Antibody Fv variants against an Arthrobacter cold shock protein

The target was a cold shock CspA family protein from Arthrobacter: MNSARAKAMVCFWKAEEGWGELILPDGKKCFAHFSVIEQSGGYRSLKAGDLVDVEWTAASQDEYAFVAVSIQPL

The starting Fv, with VH and VL each numbered sequentially: VH: EVTLKESGPALVKPTQTLTLTCTFSGFSLSTRGVAVGWIRQPPGKALEWLANILLNDSKYYNPSLKNRLTISKDTSKNQVVLTMTNMDPVDTATYYCARILVDKGLVWGQGTMVTVSS VL: DIQMTQSPSSLSASVGDRVTITCLASEDVIRLLAWYQQKPGKAPKLLIYAADKLGSGVPSRFSGSGSGTDYTLTISSLQPEDFATYYCQQQSFKSSTFGGGTKVEIK

Backbone model:
Amino acid sequence: MNSARAKAMVCFWKAEEGWGELILPDGKKCFAHFSVIEQSGGYRSLKAGDLVDVEWTAASQDEYAFVAVSIQPL
Amino acid sequence: EVTLKESGPALVKPTQTLTLTCTFSGFSLSTRGVAVGWIRQPPGKALEWLANILLNDSKYYNPSLKNRLTISKDTSKNQVVLTMTNMDPVDTATYYCARILVDKGLVWGQGTMVTVSS
Amino acid sequence: DIQMTQSPSSLSASVGDRVTITCLASEDVIRLLAWYQQKPGKAPKLLIYAADKLGSGVPSRFSGSGSGTDYTLTISSLQPEDFATYYCQQQSFKSSTFGGGTKVEIK
């Protein structure tokens, strides 16, 4: 599995469904699920406008061609 | 085509509350990843961001003005309202509303001039 | 809060000159940076978004570049209609911060 890391911005987050869309620096849209958010304790969620450090890979998820495999909130 | 138009009073007296309405078309706040915001510009000075509101009713305010600002929306009317309390002559400015897409930048309204004087 | 510092605050140039304007962010804005042109009495107009993407109907003499914290707007051959004030802006919902502006005057 080829993956890359970058900083990304949350475009939107669907809190009730636990997923959202990240914008990578090159403009790629990346799917993000709450289960890959790495933080100790507490509720795993993001908000539109947040910056995150993301490890992402090329993979198919719904209409997305890129998927987050690990997210570090910043 | 996306359009936005600001409406409200052209003249406000010091201490009064300003209420501005942004009426927009060509998009909806029910769309994911969309916000409407307010920006002002005193004559001859730089643009100053005021507030943004999103679909899920998240609201973000300029910290220096937070205690004076309230932003709200009526999604069914395609309207966003800004209220600013305790107006002062230094608040004289052109007030703009804008559609915000984080990946595409702003689409601006035409602006409305608000003068604060006795 | 991310601070956006533009330089210069003003400049004078001749028709045909290459003009560059810089914008320095206090933190990495990950190329989510826009440039606007504003003429007196008018609303700002989008020139560049996402650091280097040209806005609709914008002449090709305008270009953007940069990454991280350092960004540049370039006008390759200045035209009389380009006298205006130019603003950079962070593309963010949480704080839509603007630079202080650069006034471009034609000699």

All structures and binding effects here were computed, not measured, and may be mistaken.

The first design put phenylalanine in place of VH Val102, a CDR-H3 residue that rested against target Met9 and Cys11. For this edit, the model expected binding to fall steeply from the start. No reliable complex emerged, perhaps because the ring was too large for the space valine had filled. The starting Fv remained the current lead.

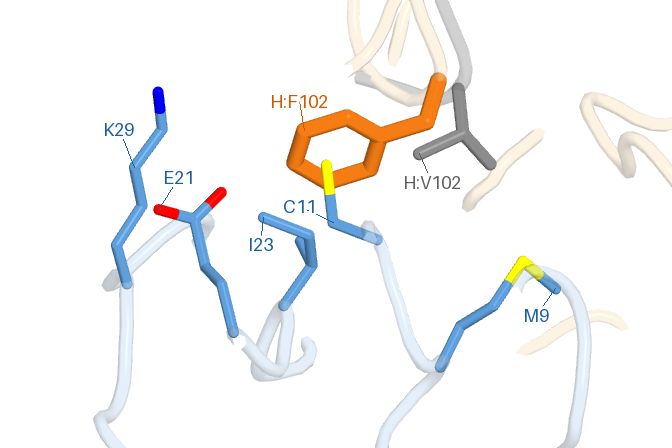
Phenylalanine (new, orange) in place of VH Val102 (old, gray), overlaid on the earlier pose, with target Met9, Cys11 and Ile23 in blue. In every panel, a dashed line is a polar contact in that particular model; the discussion ignores those that don't recur across predictions.

Next came arginine in place of VL Lys94 in CDR-L3, where lysine lay against target Gly49 and Asp50 and formed a salt bridge with the latter. The edit seemed to hurt predicted binding and was set aside. The Fv could not be placed with confidence. Since arginine kept the positive charge, the size or shape of the charged tip probably mattered too.

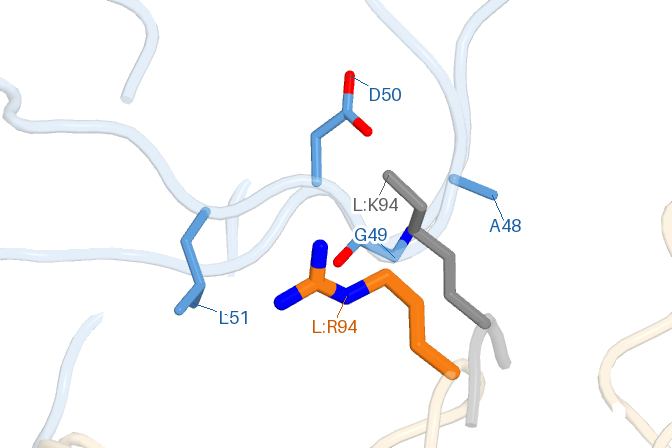
Arginine in place of VL Lys94, with target Gly49 and Asp50.

Threonine went in place of VH Asp103, a CDR-H3 residue salt-bridged to target Lys29. The computed effect on binding was strongly detrimental, and aspartate stayed. The binding mode became uncertain; either the lost charge or threonine's branching next to the backbone could have been responsible.

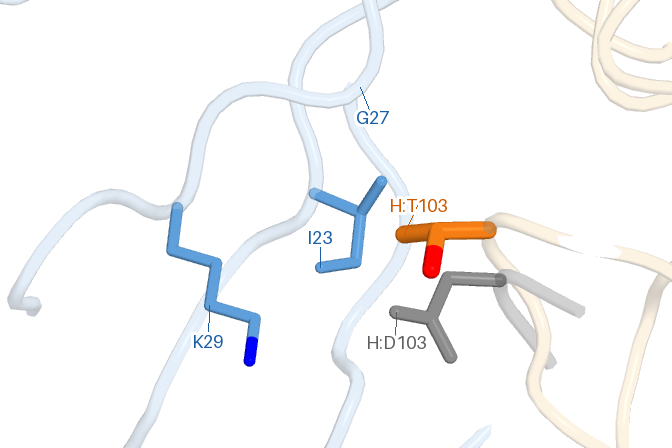
Threonine in place of VH Asp103, with target Ile23, Gly27 and Lys29.

In CDR-H1, tyrosine was tried in place of VH Gly33, which only grazed target Cys11 and Phe12. This was an edit that greatly worsened modelled binding, and it was dropped. No dependable pose resulted. There may have been no room for a ring, or the loop may have needed glycine's flexible backbone.

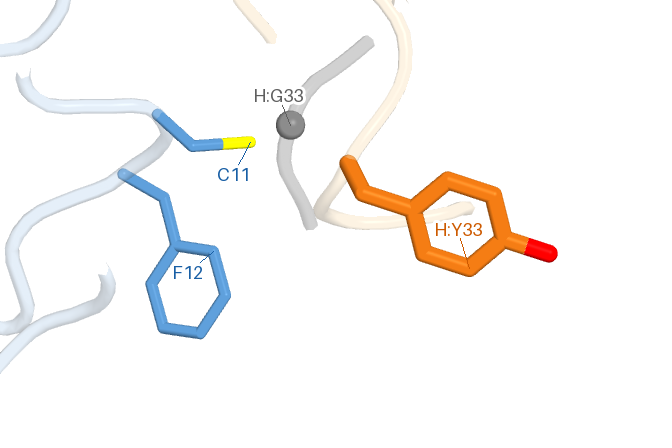
Tyrosine in place of VH Gly33, overlaid on the earlier pose, with target Cys11 and Phe12.

Another design had asparagine in place of VL Ser92, which touched target Met9 from CDR-L3. The model expected binding to hold, and the current lead kept serine. Asparagine also touched Met9, suggesting that either small polar side chain could serve.

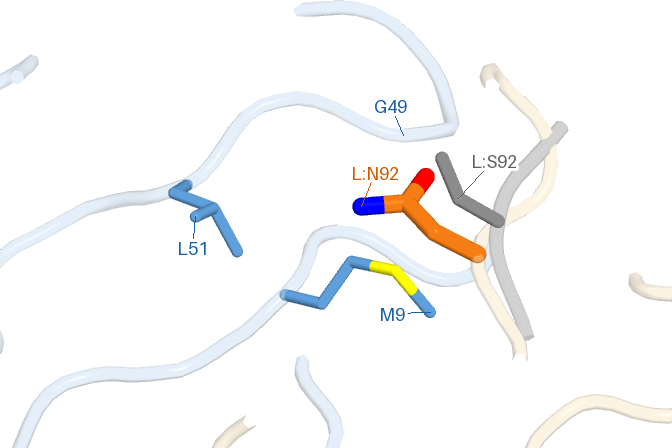
Asparagine in place of VL Ser92, with target Met9, Gly49 and Leu51.

Aspartate was then put in place of VH Arg32 in CDR-H1. The arginine lay against target Phe12, with its positive charge near that of target Lys14. The edit seemed to help predicted binding, and this design became the current lead. Aspartate kept the Phe12 contact and formed a salt bridge with Lys14, so the gain probably came from turning repulsion into attraction.

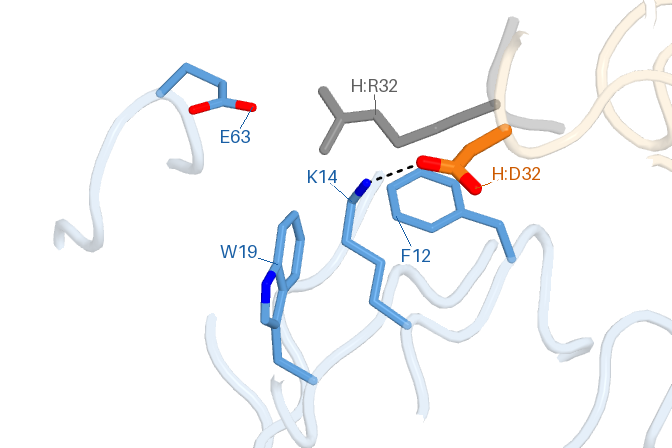
Aspartate in place of VH Arg32, with target Phe12 and Lys14.

On that background, methionine went in place of VL Ile30, a CDR-L1 residue nestled against target Lys7, Ala8 and Leu51. The effect on predicted binding was severely detrimental, so isoleucine stayed. The model found no convincing complex. Both residues are hydrophobic, which suggested that this patch suited isoleucine's compact, branched shape better than a long, flexible chain.

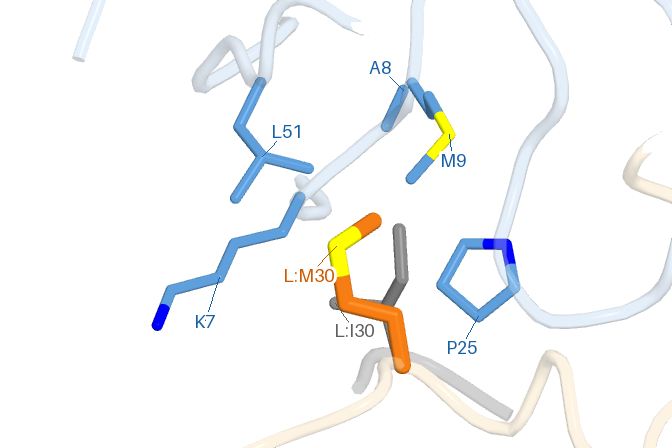
Methionine in place of VL Ile30, with target Lys7, Ala8 and Leu51.

The next design carried threonine in place of VL Lys94, which in the current lead touched target Gly49 and paired with target Asp50. This edit worsened computed binding by a wide margin and was not kept. Its pose was unreliable. Short, neutral threonine could not supply a salt bridge, and together with the arginine result this suggested that lysine offered both the charge and the geometry for Asp50.

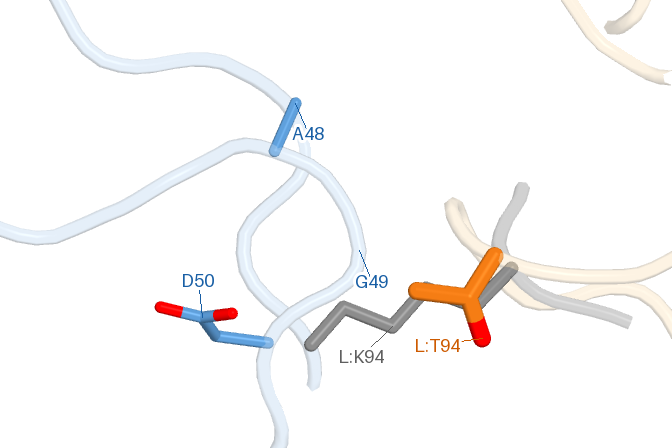
Threonine in place of VL Lys94, overlaid on the earlier pose, with target Gly49 and Asp50.

Glycine was tried in place of VH Ala35, a CDR-H1 residue with no consistent target contact. Here the model expected binding to fall sharply, and alanine was retained. No trustworthy pose emerged, and direct contacts did not explain the loss. The methyl group may have helped hold the binding loops in shape.

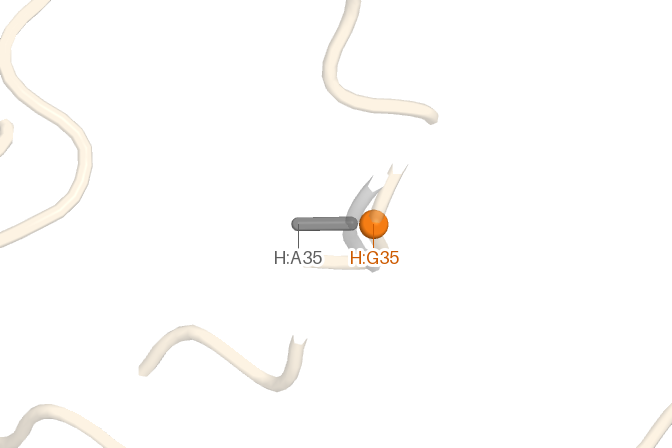
Glycine in place of VH Ala35, overlaid on the earlier pose.

In CDR-H2, aspartate went in place of VH Asn56, which also lacked a regular partner on the target. The edit appeared to help modelled binding and joined VH Asp32 in the current lead. Aspartate made no lasting contact either, leaving the gain unexplained; a longer-range charge effect was one possibility.

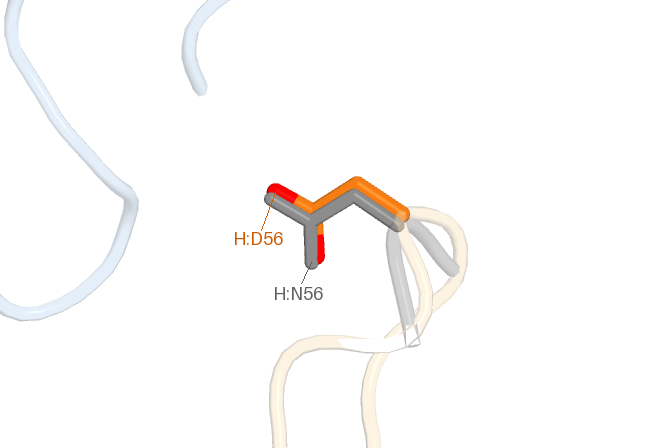
Aspartate in place of VH Asn56.

Leucine followed in place of VL Gln91, which only brushed target Met9 from CDR-L3. The predicted effect on binding was about neutral, and glutamine stayed. Leucine likewise only brushed Met9. Elsewhere, VL Ile30 gained contact with Met9, while VH Tyr60 lost its hydrogen bond to the backbone of target Ala48 and VH Val102 lost touch with target Cys11. These shifts may have roughly cancelled.

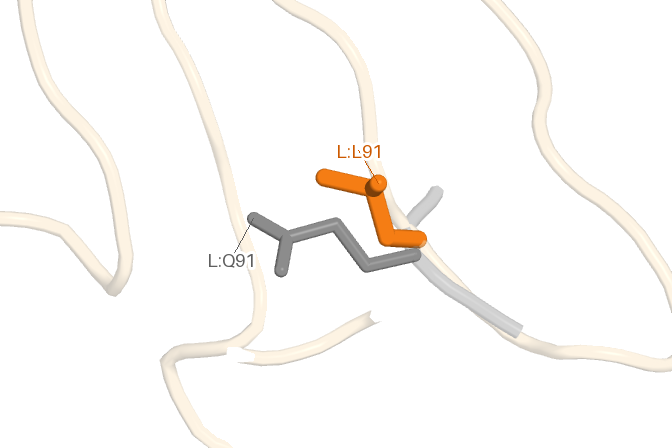
Leucine in place of VL Gln91.

Phenylalanine was put in place of VH Leu55, a CDR-H2 residue that made no sustained contact with the target. This edit improved predicted binding and was carried into the current lead. The ring settled against target Phe12 and Ala48, apparently reaching nonpolar surface that leucine had not. That packing seemed to outweigh the loss of the VH Tyr60 hydrogen bond to target Ala48, the VH Val102 contact with target Cys11 and the VH Asp103 salt bridge to target Lys29.

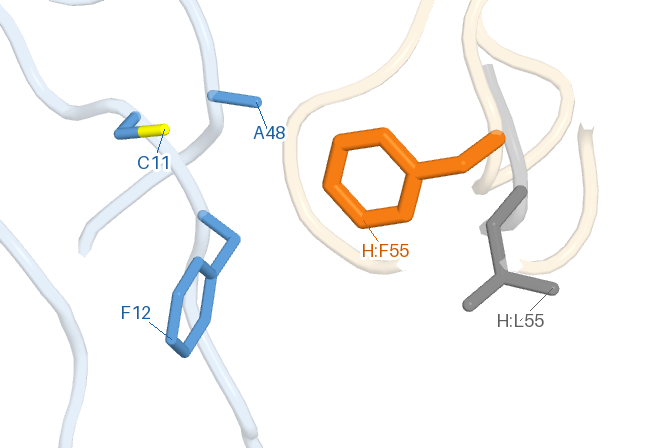
Phenylalanine in place of VH Leu55, with target Cys11, Phe12 and Ala48.

Threonine then went in place of VH Asp32, which touched target Phe12 and paired with target Lys14. The model expected binding to fall, so aspartate remained. Threonine kept the Phe12 contact but not the salt bridge. VH Val102 regained target Cys11, VH Asp103 its bridge to target Lys29, and VL Ile30 its contact with target Met9. Meanwhile VL Lys53 lost a hydrogen bond to the backbone of target Asp26, and VL Phe93 lost target Cys11. With both arginine and threonine trailing aspartate, a negative charge facing Lys14 was the likeliest advantage.

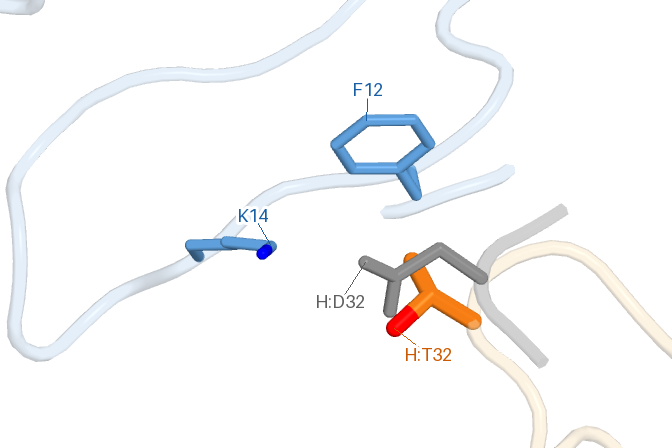
Threonine in place of VH Asp32, with target Phe12 and Lys14.

Serine was tried in place of VL Phe93, whose ring lay across target Cys11, Ala48 and Gly49 from CDR-L3. The edit seemed to hurt computed binding badly and was left out. Serine only skimmed Ala48 and Gly49, and VL Lys53 lost its bond to target Asp26. VH Asp103 paired with target Lys29 again and VL Ile30 reached target Met9, but these apparently could not offset the missing ring.

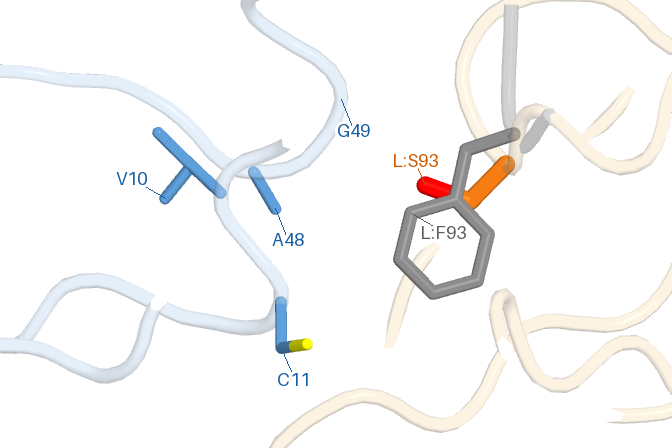
Serine in place of VL Phe93, with target Cys11, Ala48 and Gly49.

Histidine was also put in place of VL Phe93, over the same patch of target Cys11, Ala48 and Gly49. Its effect on predicted binding was strongly detrimental, and phenylalanine stayed. Histidine still met Cys11 and Gly49 but no longer Ala48. Taken with serine, this suggested that the patch needed a large nonpolar surface, which a smaller, polar ring did not provide.

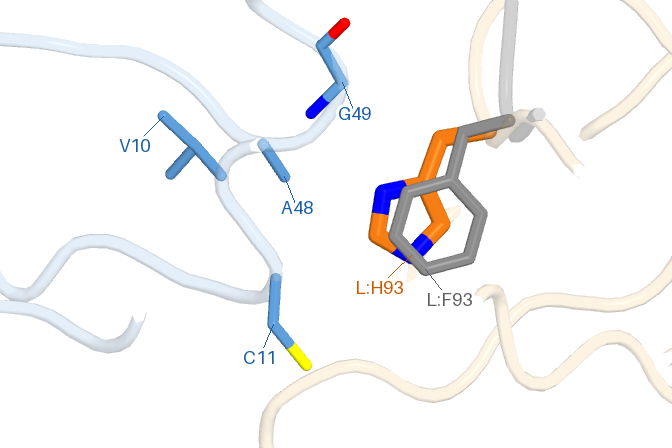
Histidine in place of VL Phe93, with target Cys11, Ala48 and Gly49.

The best design overall had aspartate in place of VH Arg32, phenylalanine in place of VH Leu55 and aspartate in place of VH Asn56, with VL unchanged. It was predicted to bind far better than the start, and its interface was modelled with confidence.

Its sequence was: VH: EVTLKESGPALVKPTQTLTLTCTFSGFSLSTDGVAVGWIRQPPGKALEWLANILFDDSKYYNPSLKNRLTISKDTSKNQVVLTMTNMDPVDTATYYCARILVDKGLVWGQGTMVTVSS VL: DIQMTQSPSSLSASVGDRVTITCLASEDVIRLLAWYQQKPGKAPKLLIYAADKLGSGVPSRFSGSGSGTDYTLTISSLQPEDFATYYCQQQSFKSSTFGGGTKVEIK

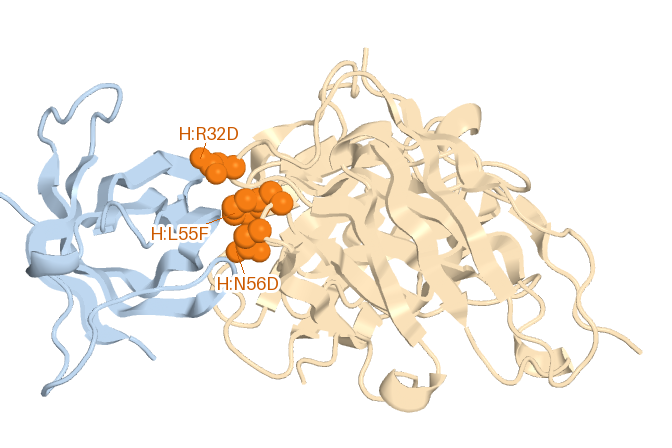
The whole final complex, with the target in pale blue, the Fv in pale orange and the edited VH Asp32, Phe55 and Asp56 as orange spheres.

The predictions favored a binder that covered the target's strands and the adjoining loop with closely fitted nonpolar side chains. That meant phenylalanine at VL 93 over target Cys11, Ala48 and Gly49, and at VH 55 against target Phe12 and Ala48. It also meant compact, branched residues, with VL Ile30 on target Lys7, Ala8 and Leu51, and VH Val102 sharing target Met9 with VL Leu32.

Around that core they favored complementary charges, chiefly VH Asp32 for target Lys14 and VL Lys94 for target Asp50. Aspartate was also preferred at VH 103, though it ended against target Ile23 without its salt bridge, and at VH 56, for reasons the contacts did not show. VL Asp28, Arg31 and Lys53 met target Lys7, Pro25 and Asp26 respectively, but like VL Leu32 they were never varied. The predictions argued against a positive charge facing target Lys14, bulky rings at VH 33 or 102, small or polar residues at VL 93, and glycine at VH 35. Even methionine at VL 30 and arginine at VL 94 were disfavored, so shape appeared to matter alongside chemical class.